Target, a bacterial plasmid stabilization system protein: MDIEFSRSAAKFLQSADRPTCERIKAGILGLMQQPPIGDIKVLQGWKPASCRLRIEKYRVVYSYLQRENGETYLYIRDIGARDGIYK

Starting nanobody, numbered sequentially along the chain: QVQLVESGGGVVQTGDSLMLSCTVSGHAFNIYTAGWFRQTPRKQREFVAAITGVIDITIYGNSVKGRFTVSRDNAKNMVYLRMNSLKPEDTAVYFCAVSLNESISLRNEEFYNYWGQGTQVTVSS

The two are predicted to dock like this:
């Protein structure tokens, strides 16, 4: 499965400490499994359809999106602390 | 500002293995997303493999999945492409590339800011 990062998600990872990045990496690798693994919740009302993965105090907002050729990829929309991420 | 130099190309036989190296000089290497692309005569440049910047998640082109491995060594500012079970259709000029952008698409060559000169890999049948 292919993966892409939003600008804000990439910036978060660039600024986070190494242990935080390693935990987030492990969580994201879990989302690339079939079935996905992790503390996952569907986010109601989001377009495109989105979920969040919880990793301690951090949340990863993501979607599975389609390329024009029909291939599915994992899109990481945002990463941040719980209070700052949903808006 | 950022310079990339590929090495390790050559002529090998079908079934052989080869490792390409890419030396990246410039600013902080560990934040770059790195990719490998290849070009055959009269064809569009093809995505081969990529490794994300900080978290080192890897992705591969369908034609090389299971045979090729991309990796990086941040202490040495190196990106590697290990190529196993080589086939004649792997014959190409291989380019390494890096992105300073917070990478949005790892497969899309237009998001890579800096490119090496390329190294030739030729696989004899």
């Amino acid at each position: 499965m292919d993966i892409e990062f939003s600008r804000s998600a990439a910036k978060f990872l660039q600024s986070a400490d190494r242990p935080t990045c390693e935990r987030i990496k492990a969580g994201i690798l879990g989302l690339m499994q079939q079935p996905p693994i992790g503390d996952i919740k569907v986010l109601q009302g989001w377009k495109p359809a989105s979920c969040r993965l919880r990793i301690e105090k951090y949340r990863v907002v993501y979607s599975y999106l389609q390329r024009e050729n029909g291939e599915t990829y994992l899109y990481i929309r945002d990463i941040g602390a719980r209070d700052g991420i949903y808006k | 500002q950022v310079q990339l130099v590929e090495s390790g190309g050559g002529v090998v036989q079908t079934g052989d293995s080869l490792m390409l190296s890419c030396t990246v000089s410039g600013h902080a290497f560990n934040i770059y997303t790195a990719g490998w692309f290849r070009q055959t005569p009269r064809k569009q440049r093809e995505f081969v493999a990529a490794i994300t910047g900080v978290i080192d998640i890897t992705i591969y082109g369908n034609s090389v999945k299971g045979r090729f491995t991309v990796s990086r060594d941040n202490a040495k500012n190196m990106v590697y492409l290990r190529m196993n079970s080589l086939k004649p259709e792997d014959t190409a000029v291989y380019f390494c590339a890096v992105s300073l952008n917070e990478s949005i698409s790892l497969r899309n060559e237009e998001f890579y800011n800096y490119w090496g000169q390329g190294t030739q890999v030729t696989v004899s049948s």

The site spanned the target's N-terminal residues M1 to S6, including a strand at I3 to F5, and a helical surface running from R7 through L13, C21 and K25 to M32, with R67 nearby. The nanobody met it through CDR2 and CDR3. All structures and binding outcomes described here were computed, not measured.

The first candidate carried I55R and D56T in CDR2. I55 had rested against target F5, L13, C21 and K25, with a backbone hydrogen bond to K25, which D56 only grazed. This binder was predicted to underperform the starting design. It had no reliable placement on the target, plausibly because arginine brought charge into a largely nonpolar pocket, though D56T may have contributed.

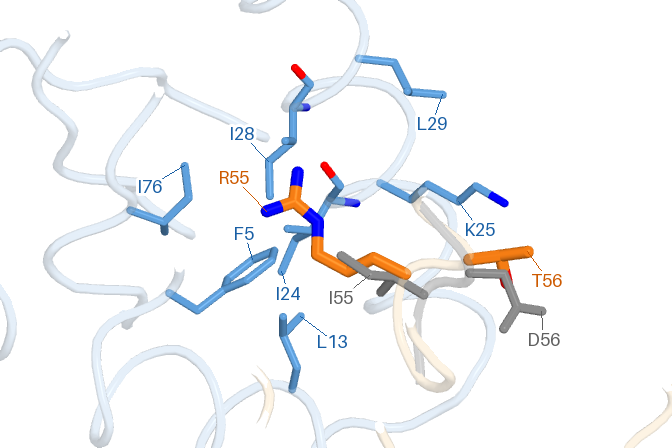
I55R and D56T laid onto the earlier pose near target F5, L13 and K25, with old side chains gray, new ones orange and target residues blue. These views use one predicted model apiece and draw its polar contacts as dashes; the discussion ignores those that don't recur across predictions.

I57L changed a CDR2 residue that lay against target I3 and I28. Put simply, it made the binder stick less tightly in the prediction. The model could not settle on a complex. Since leucine is about as large and hydrophobic as isoleucine, the position of the branch probably mattered.

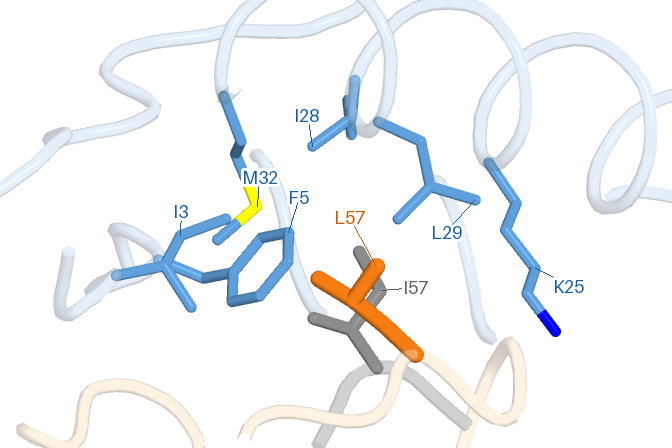
I57L with target I3, I28, L29 and M32.

E102V and I104T came together in CDR3. E102 had touched target R7 and A10, forming a salt bridge with R7, while I104 brushed E4 and F5. The variant was predicted to be about as good a binder as the starting design, which was retained. V102 kept both contacts without the charge, T104 skimmed E4, and the backbone of D56 gained a hydrogen bond to target K25. The salt bridge appeared dispensable.

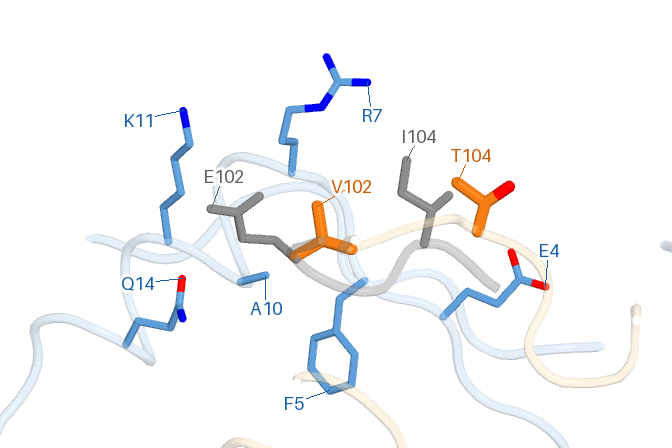
E102V and I104T with target E4, F5, R7 and A10.

S105L and R107L replaced two polar CDR3 residues. S105 had hydrogen-bonded to target E4, and R107 had formed a salt bridge with D2 while sitting near the like-charged R67. The predicted affinity trailed that of the best design so far. No dependable pose emerged. Two leucines may have suited this charged patch poorly, but their effects could not be separated.

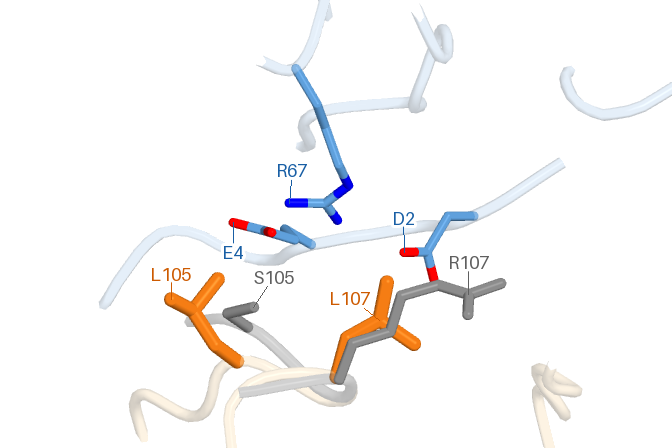
S105L and R107L laid onto the earlier pose beside target D2, E4 and R67.

The next candidate combined D56N, S105N and R107N, at positions that had contacted target K25, E4 and D2, respectively. With these substitutions, affinity was expected to fall. The binder's position became uncertain, suggesting that polarity alone was not enough at these sites.

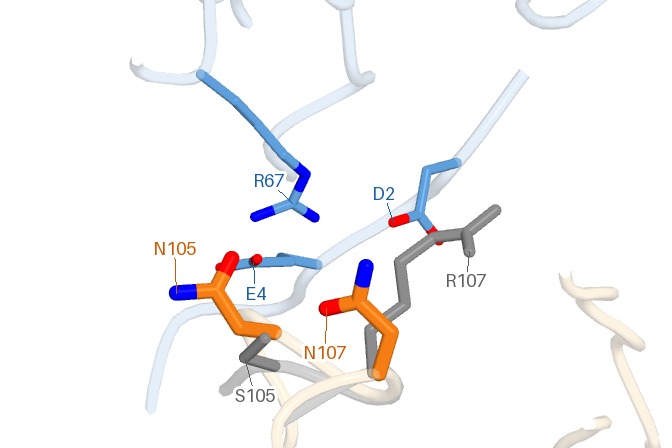
S105N and R107N laid onto the earlier pose beside target D2, E4 and R67.

I57P and I59K altered CDR2, where I57 had met target I3 and I28, and I59 had leaned on D2. The binder with both was predicted to underperform the best design so far. It found no convincing fit. Although lysine could in principle pair with D2, proline may have distorted the backbone and given up hydrophobic contact.

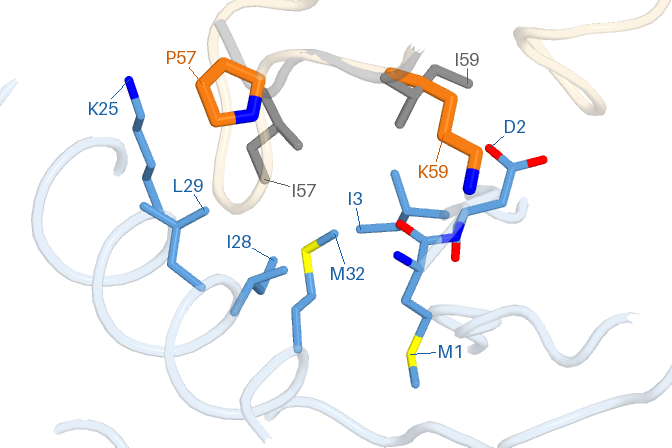
I57P and I59K laid onto the earlier pose near target D2, I3 and I28.

I104G removed a CDR3 side chain that had only skimmed target E4 and F5. It made the modelled binder stick more tightly, and this candidate became the best design so far. The backbone of G104 now hydrogen-bonded to target E4. Losing a bulky, little-used side chain probably let the loop settle against the target's strand.

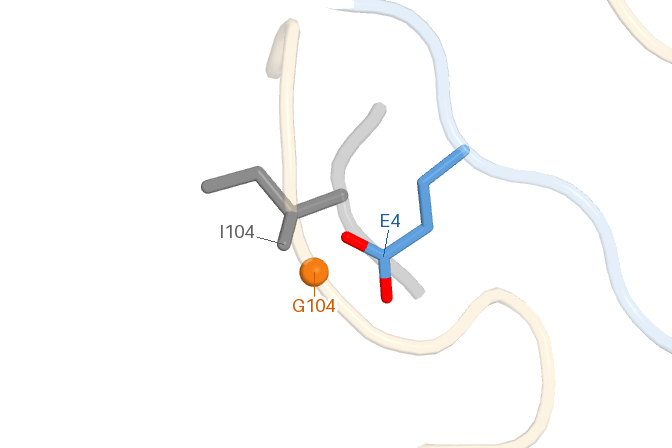
I104G beside target E4, with the old binder laid onto the new pose.

D56G changed a CDR2 residue whose backbone now hydrogen-bonded to target K25. The variant was a worse predicted binder than the best design so far. Its placement was unresolved. Glycine can make the same backbone bond, so the cost may have come from a looser loop or the loss of negative charge near the lysine.

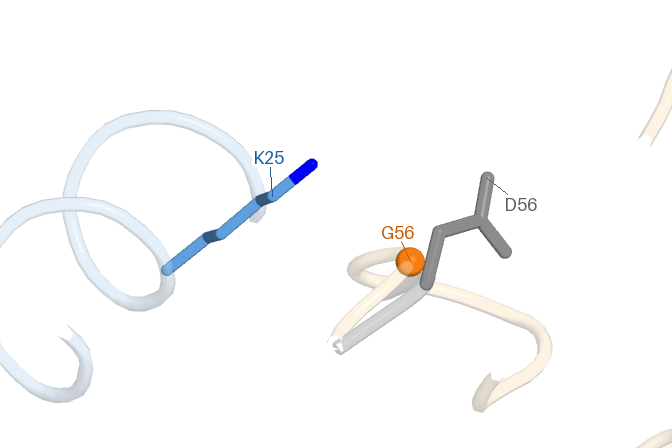
D56G beside target K25.

E102Q, G104N and S105W were tested together. E102 had lain against target R7, G104 had its backbone bond to E4, and S105 lightly touched D2, E4 and R67. The computed affinity fell far below that of the best design so far. No credible complex formed, perhaps because larger residues at 104 and 105 crowded the target's strand.

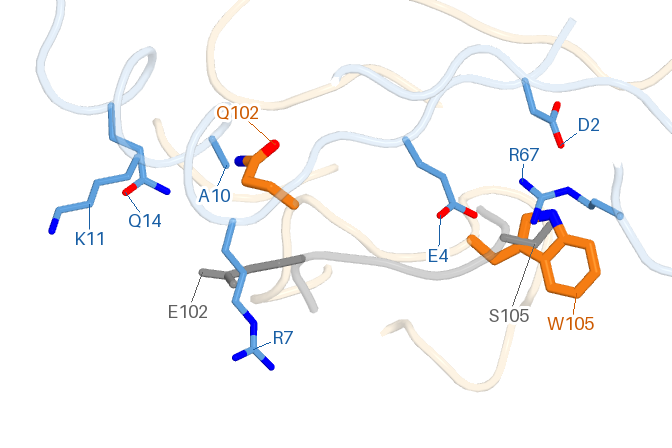
E102Q and S105W with target D2, E4, R7 and R67.

L106W enlarged a CDR3 residue that had made only glancing contact with target I3. With this substitution, affinity was predicted to drop sharply. The model could not place the binder with confidence. So slight a contact did not explain the loss, though tryptophan may have disturbed the loop's own shape.

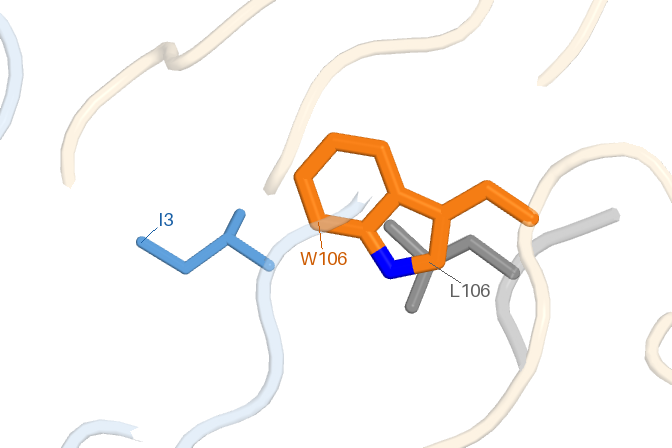
L106W beside target I3.

Another candidate carried I59F, E102W and G104D, replacing residues that had contacted target D2, R7 and E4, respectively. It was predicted to underperform the best design so far by a wide margin. No trustworthy pose remained. Aspartate beside target E4 could have been repelled, and either aromatic ring could have added crowding.

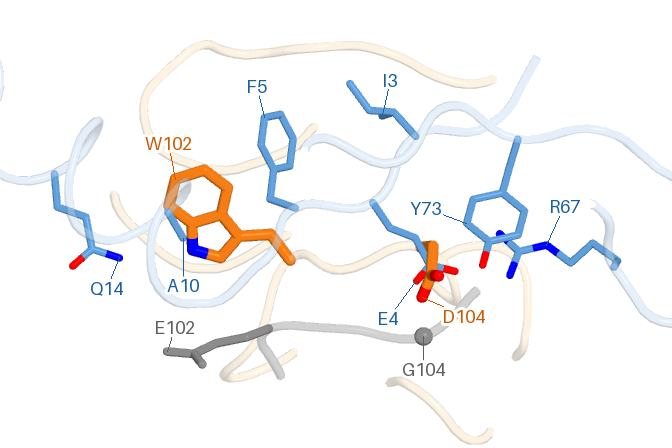
E102W and G104D laid onto the earlier pose near target E4, F5 and A10.

I55L, R107T and F111K spanned both loops. I55 had occupied the pocket of target F5, L13, C21 and K25, R107 had paired with D2, and F111 had no consistent target contact. Together they made the binder stick far more tightly in the prediction, giving a new best design so far.

L55 kept the pocket contacts and the backbone bond to K25, T107 just reached D2, and K111 stayed out of contact. Binder V54 gained target F5 and A10, S105 hydrogen-bonded to D2, and E102 left R7. Better seating of CDR2 or relief of repulsion from target R67 could have helped, but no single substitution could be credited.

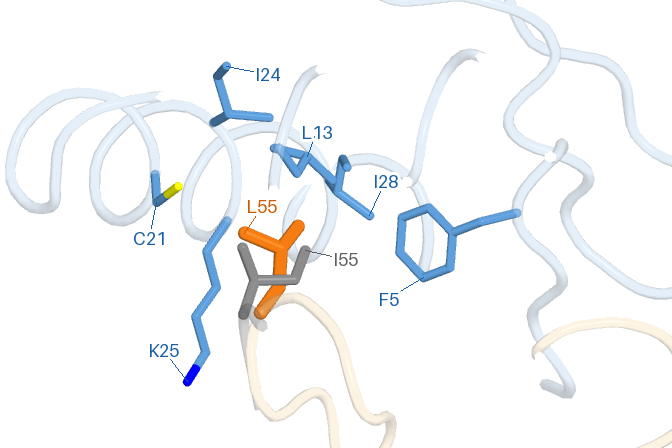
I55L with target F5, L13, C21 and K25.

L55R, D56E and S105Y followed. L55 had filled the pocket, the backbone of D56 had bonded to target K25, and S105 had bonded to D2. The variant was a worse predicted binder than the best design so far. It adopted a different pose, in which R55 formed a salt bridge with target D2, hydrogen-bonded to the M1 backbone and touched I3. E56 paired with target K25, and Y105 grazed R67. The new salt bridges apparently did not make up for leaving the pocket.

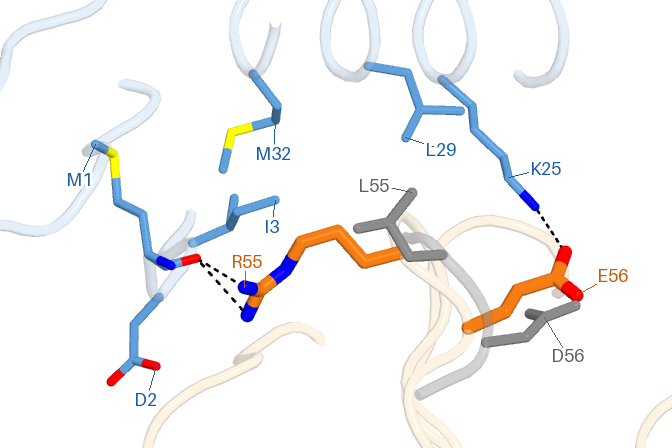
L55R and D56E near target M1, D2, I3 and K25, with the old binder laid onto the new pose.

E102L and S105D changed CDR3, where E102 had brushed target E4, F5 and A10, and S105 had hydrogen-bonded to D2. The predicted affinity trailed far behind that of the best design so far. The binding arrangement was left undefined. Valine had been tolerated at 102, so aspartate near the acidic target D2 and E4 was the likelier cause, although it was not tested alone.

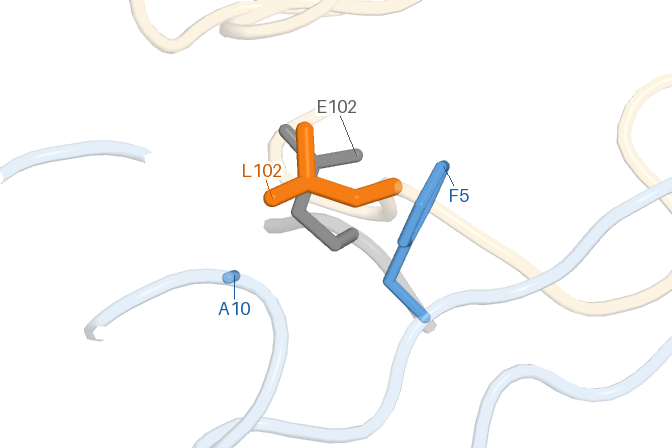
E102L laid onto the earlier pose beside target F5 and A10.

T52S and L55I changed two CDR2 residues that both pressed on target F5, with L55 also meeting L13, C21 and K25. Affinity was expected to fall with this pair. I55 kept the pocket contacts, but S52 hardly reached F5, and V54 lost target A10. In CDR3, G104 traded its bond to target E4 for a backbone pairing with F5, L106 left D2, and E102 and S103 gained Q14 and R7, respectively. Looser packing around F5 was a plausible cause.

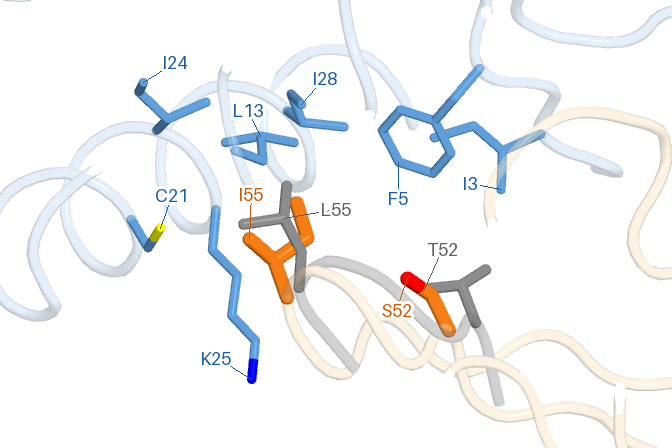
T52S and L55I with target F5, L13, C21 and K25.

I31K in CDR1 and N101D in CDR3 replaced residues with no persistent target contact. The binder with both was predicted to outbind the best design so far and took its place. K31 lightly touched target L13, Q14 and A16, while D101 made no stable contact. Binder I59, E102 and S103 gained target I3, A10 and R7, respectively, whereas V54 lost F5 and A10, and G104 lost its bond to E4. These mixed shifts did not clearly explain the gain.

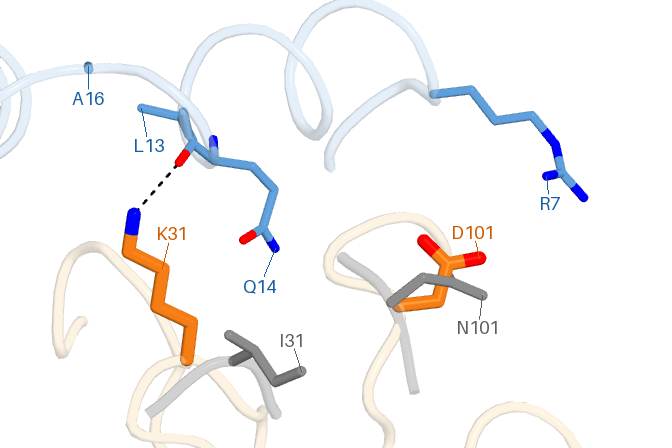
I31K and N101D near target R7, L13, Q14 and A16, with the old binder laid onto the new pose.

V54L lengthened a CDR2 side chain that had sat against target L13 and C21. The substitution made the modelled binder stick less tightly. L54 kept L13 but exchanged C21 for A10, which binder E102 no longer contacted. The longer side chain may have intruded on the space used by CDR3.

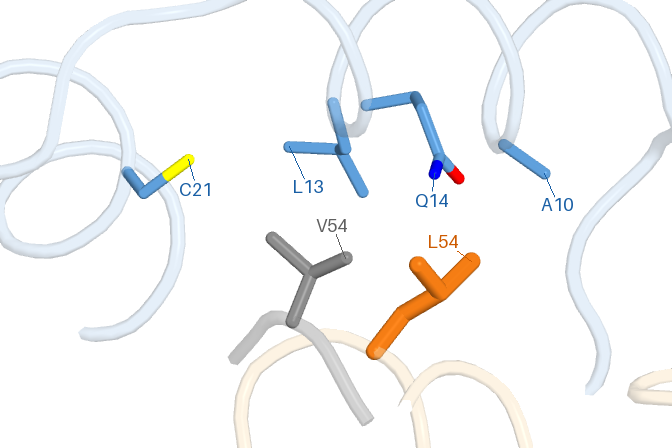
V54L with target A10, L13, Q14 and C21.

V54L was then paired with L55I, changing both residues that covered target L13 and C21. This variant was predicted to bind worse than the best design so far. L54 touched target A10, L13 and Q14, and E102 again lost A10. I55 stayed in the pocket without the backbone bond to K25. Isoleucine at 55 thus did not rescue the apparent misfit at 54.

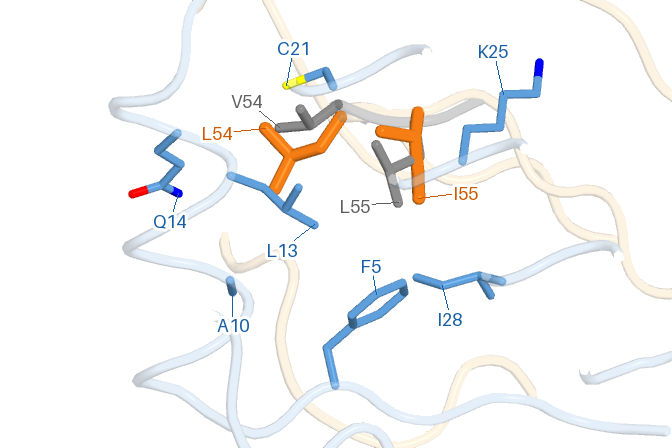
V54L and L55I with target F5, A10, L13, C21 and K25.

The best design overall carried I31K, I55L, N101D, I104G, R107T and F111K. It had a confidently modelled interface and was predicted to bind far better than the start.

Final sequence: QVQLVESGGGVVQTGDSLMLSCTVSGHAFNKYTAGWFRQTPRKQREFVAAITGVLDITIYGNSVKGRFTVSRDNAKNMVYLRMNSLKPEDTAVYFCAVSLDESGSLTNEEKYNYWGQGTQVTVSS

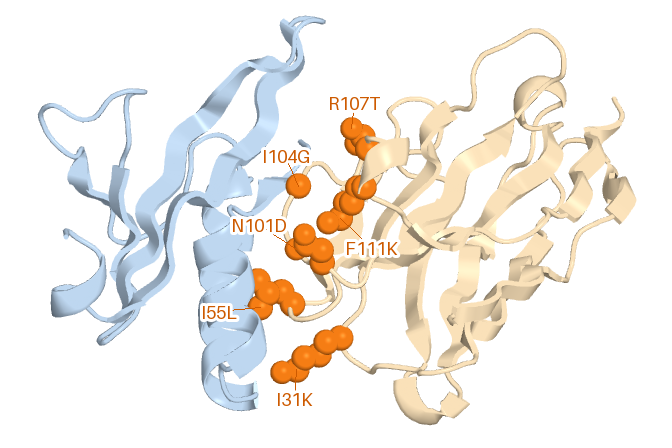
The final complex, with the target pale blue, the binder pale orange and side chains that differ from the start as orange spheres.

Against this target, the predictions favored a closely fitted, aliphatic CDR2. V54 covered target L13 and C21, L55 filled the pocket of F5, L13, C21 and K25, I57 lay across I3, I28, L29 and M32, and I59 met D2 and I3. The backbones of L55 and D56 hydrogen-bonded to target K25. In CDR3, the predictions favored small residues along the target's strand, with G104 pairing with the F5 backbone and S105 hydrogen-bonding to R67. E102 and S103 rested on target A10 and R7, and the starting salt bridges from positions 102 and 107 were not required.

The single substitutions to avoid were leucine at 54 or 57, glycine at 56 and tryptophan at 106. On evidence from combinations only, the predictions also disfavored arginine at 55 and bulky or acidic residues at 104 and 105.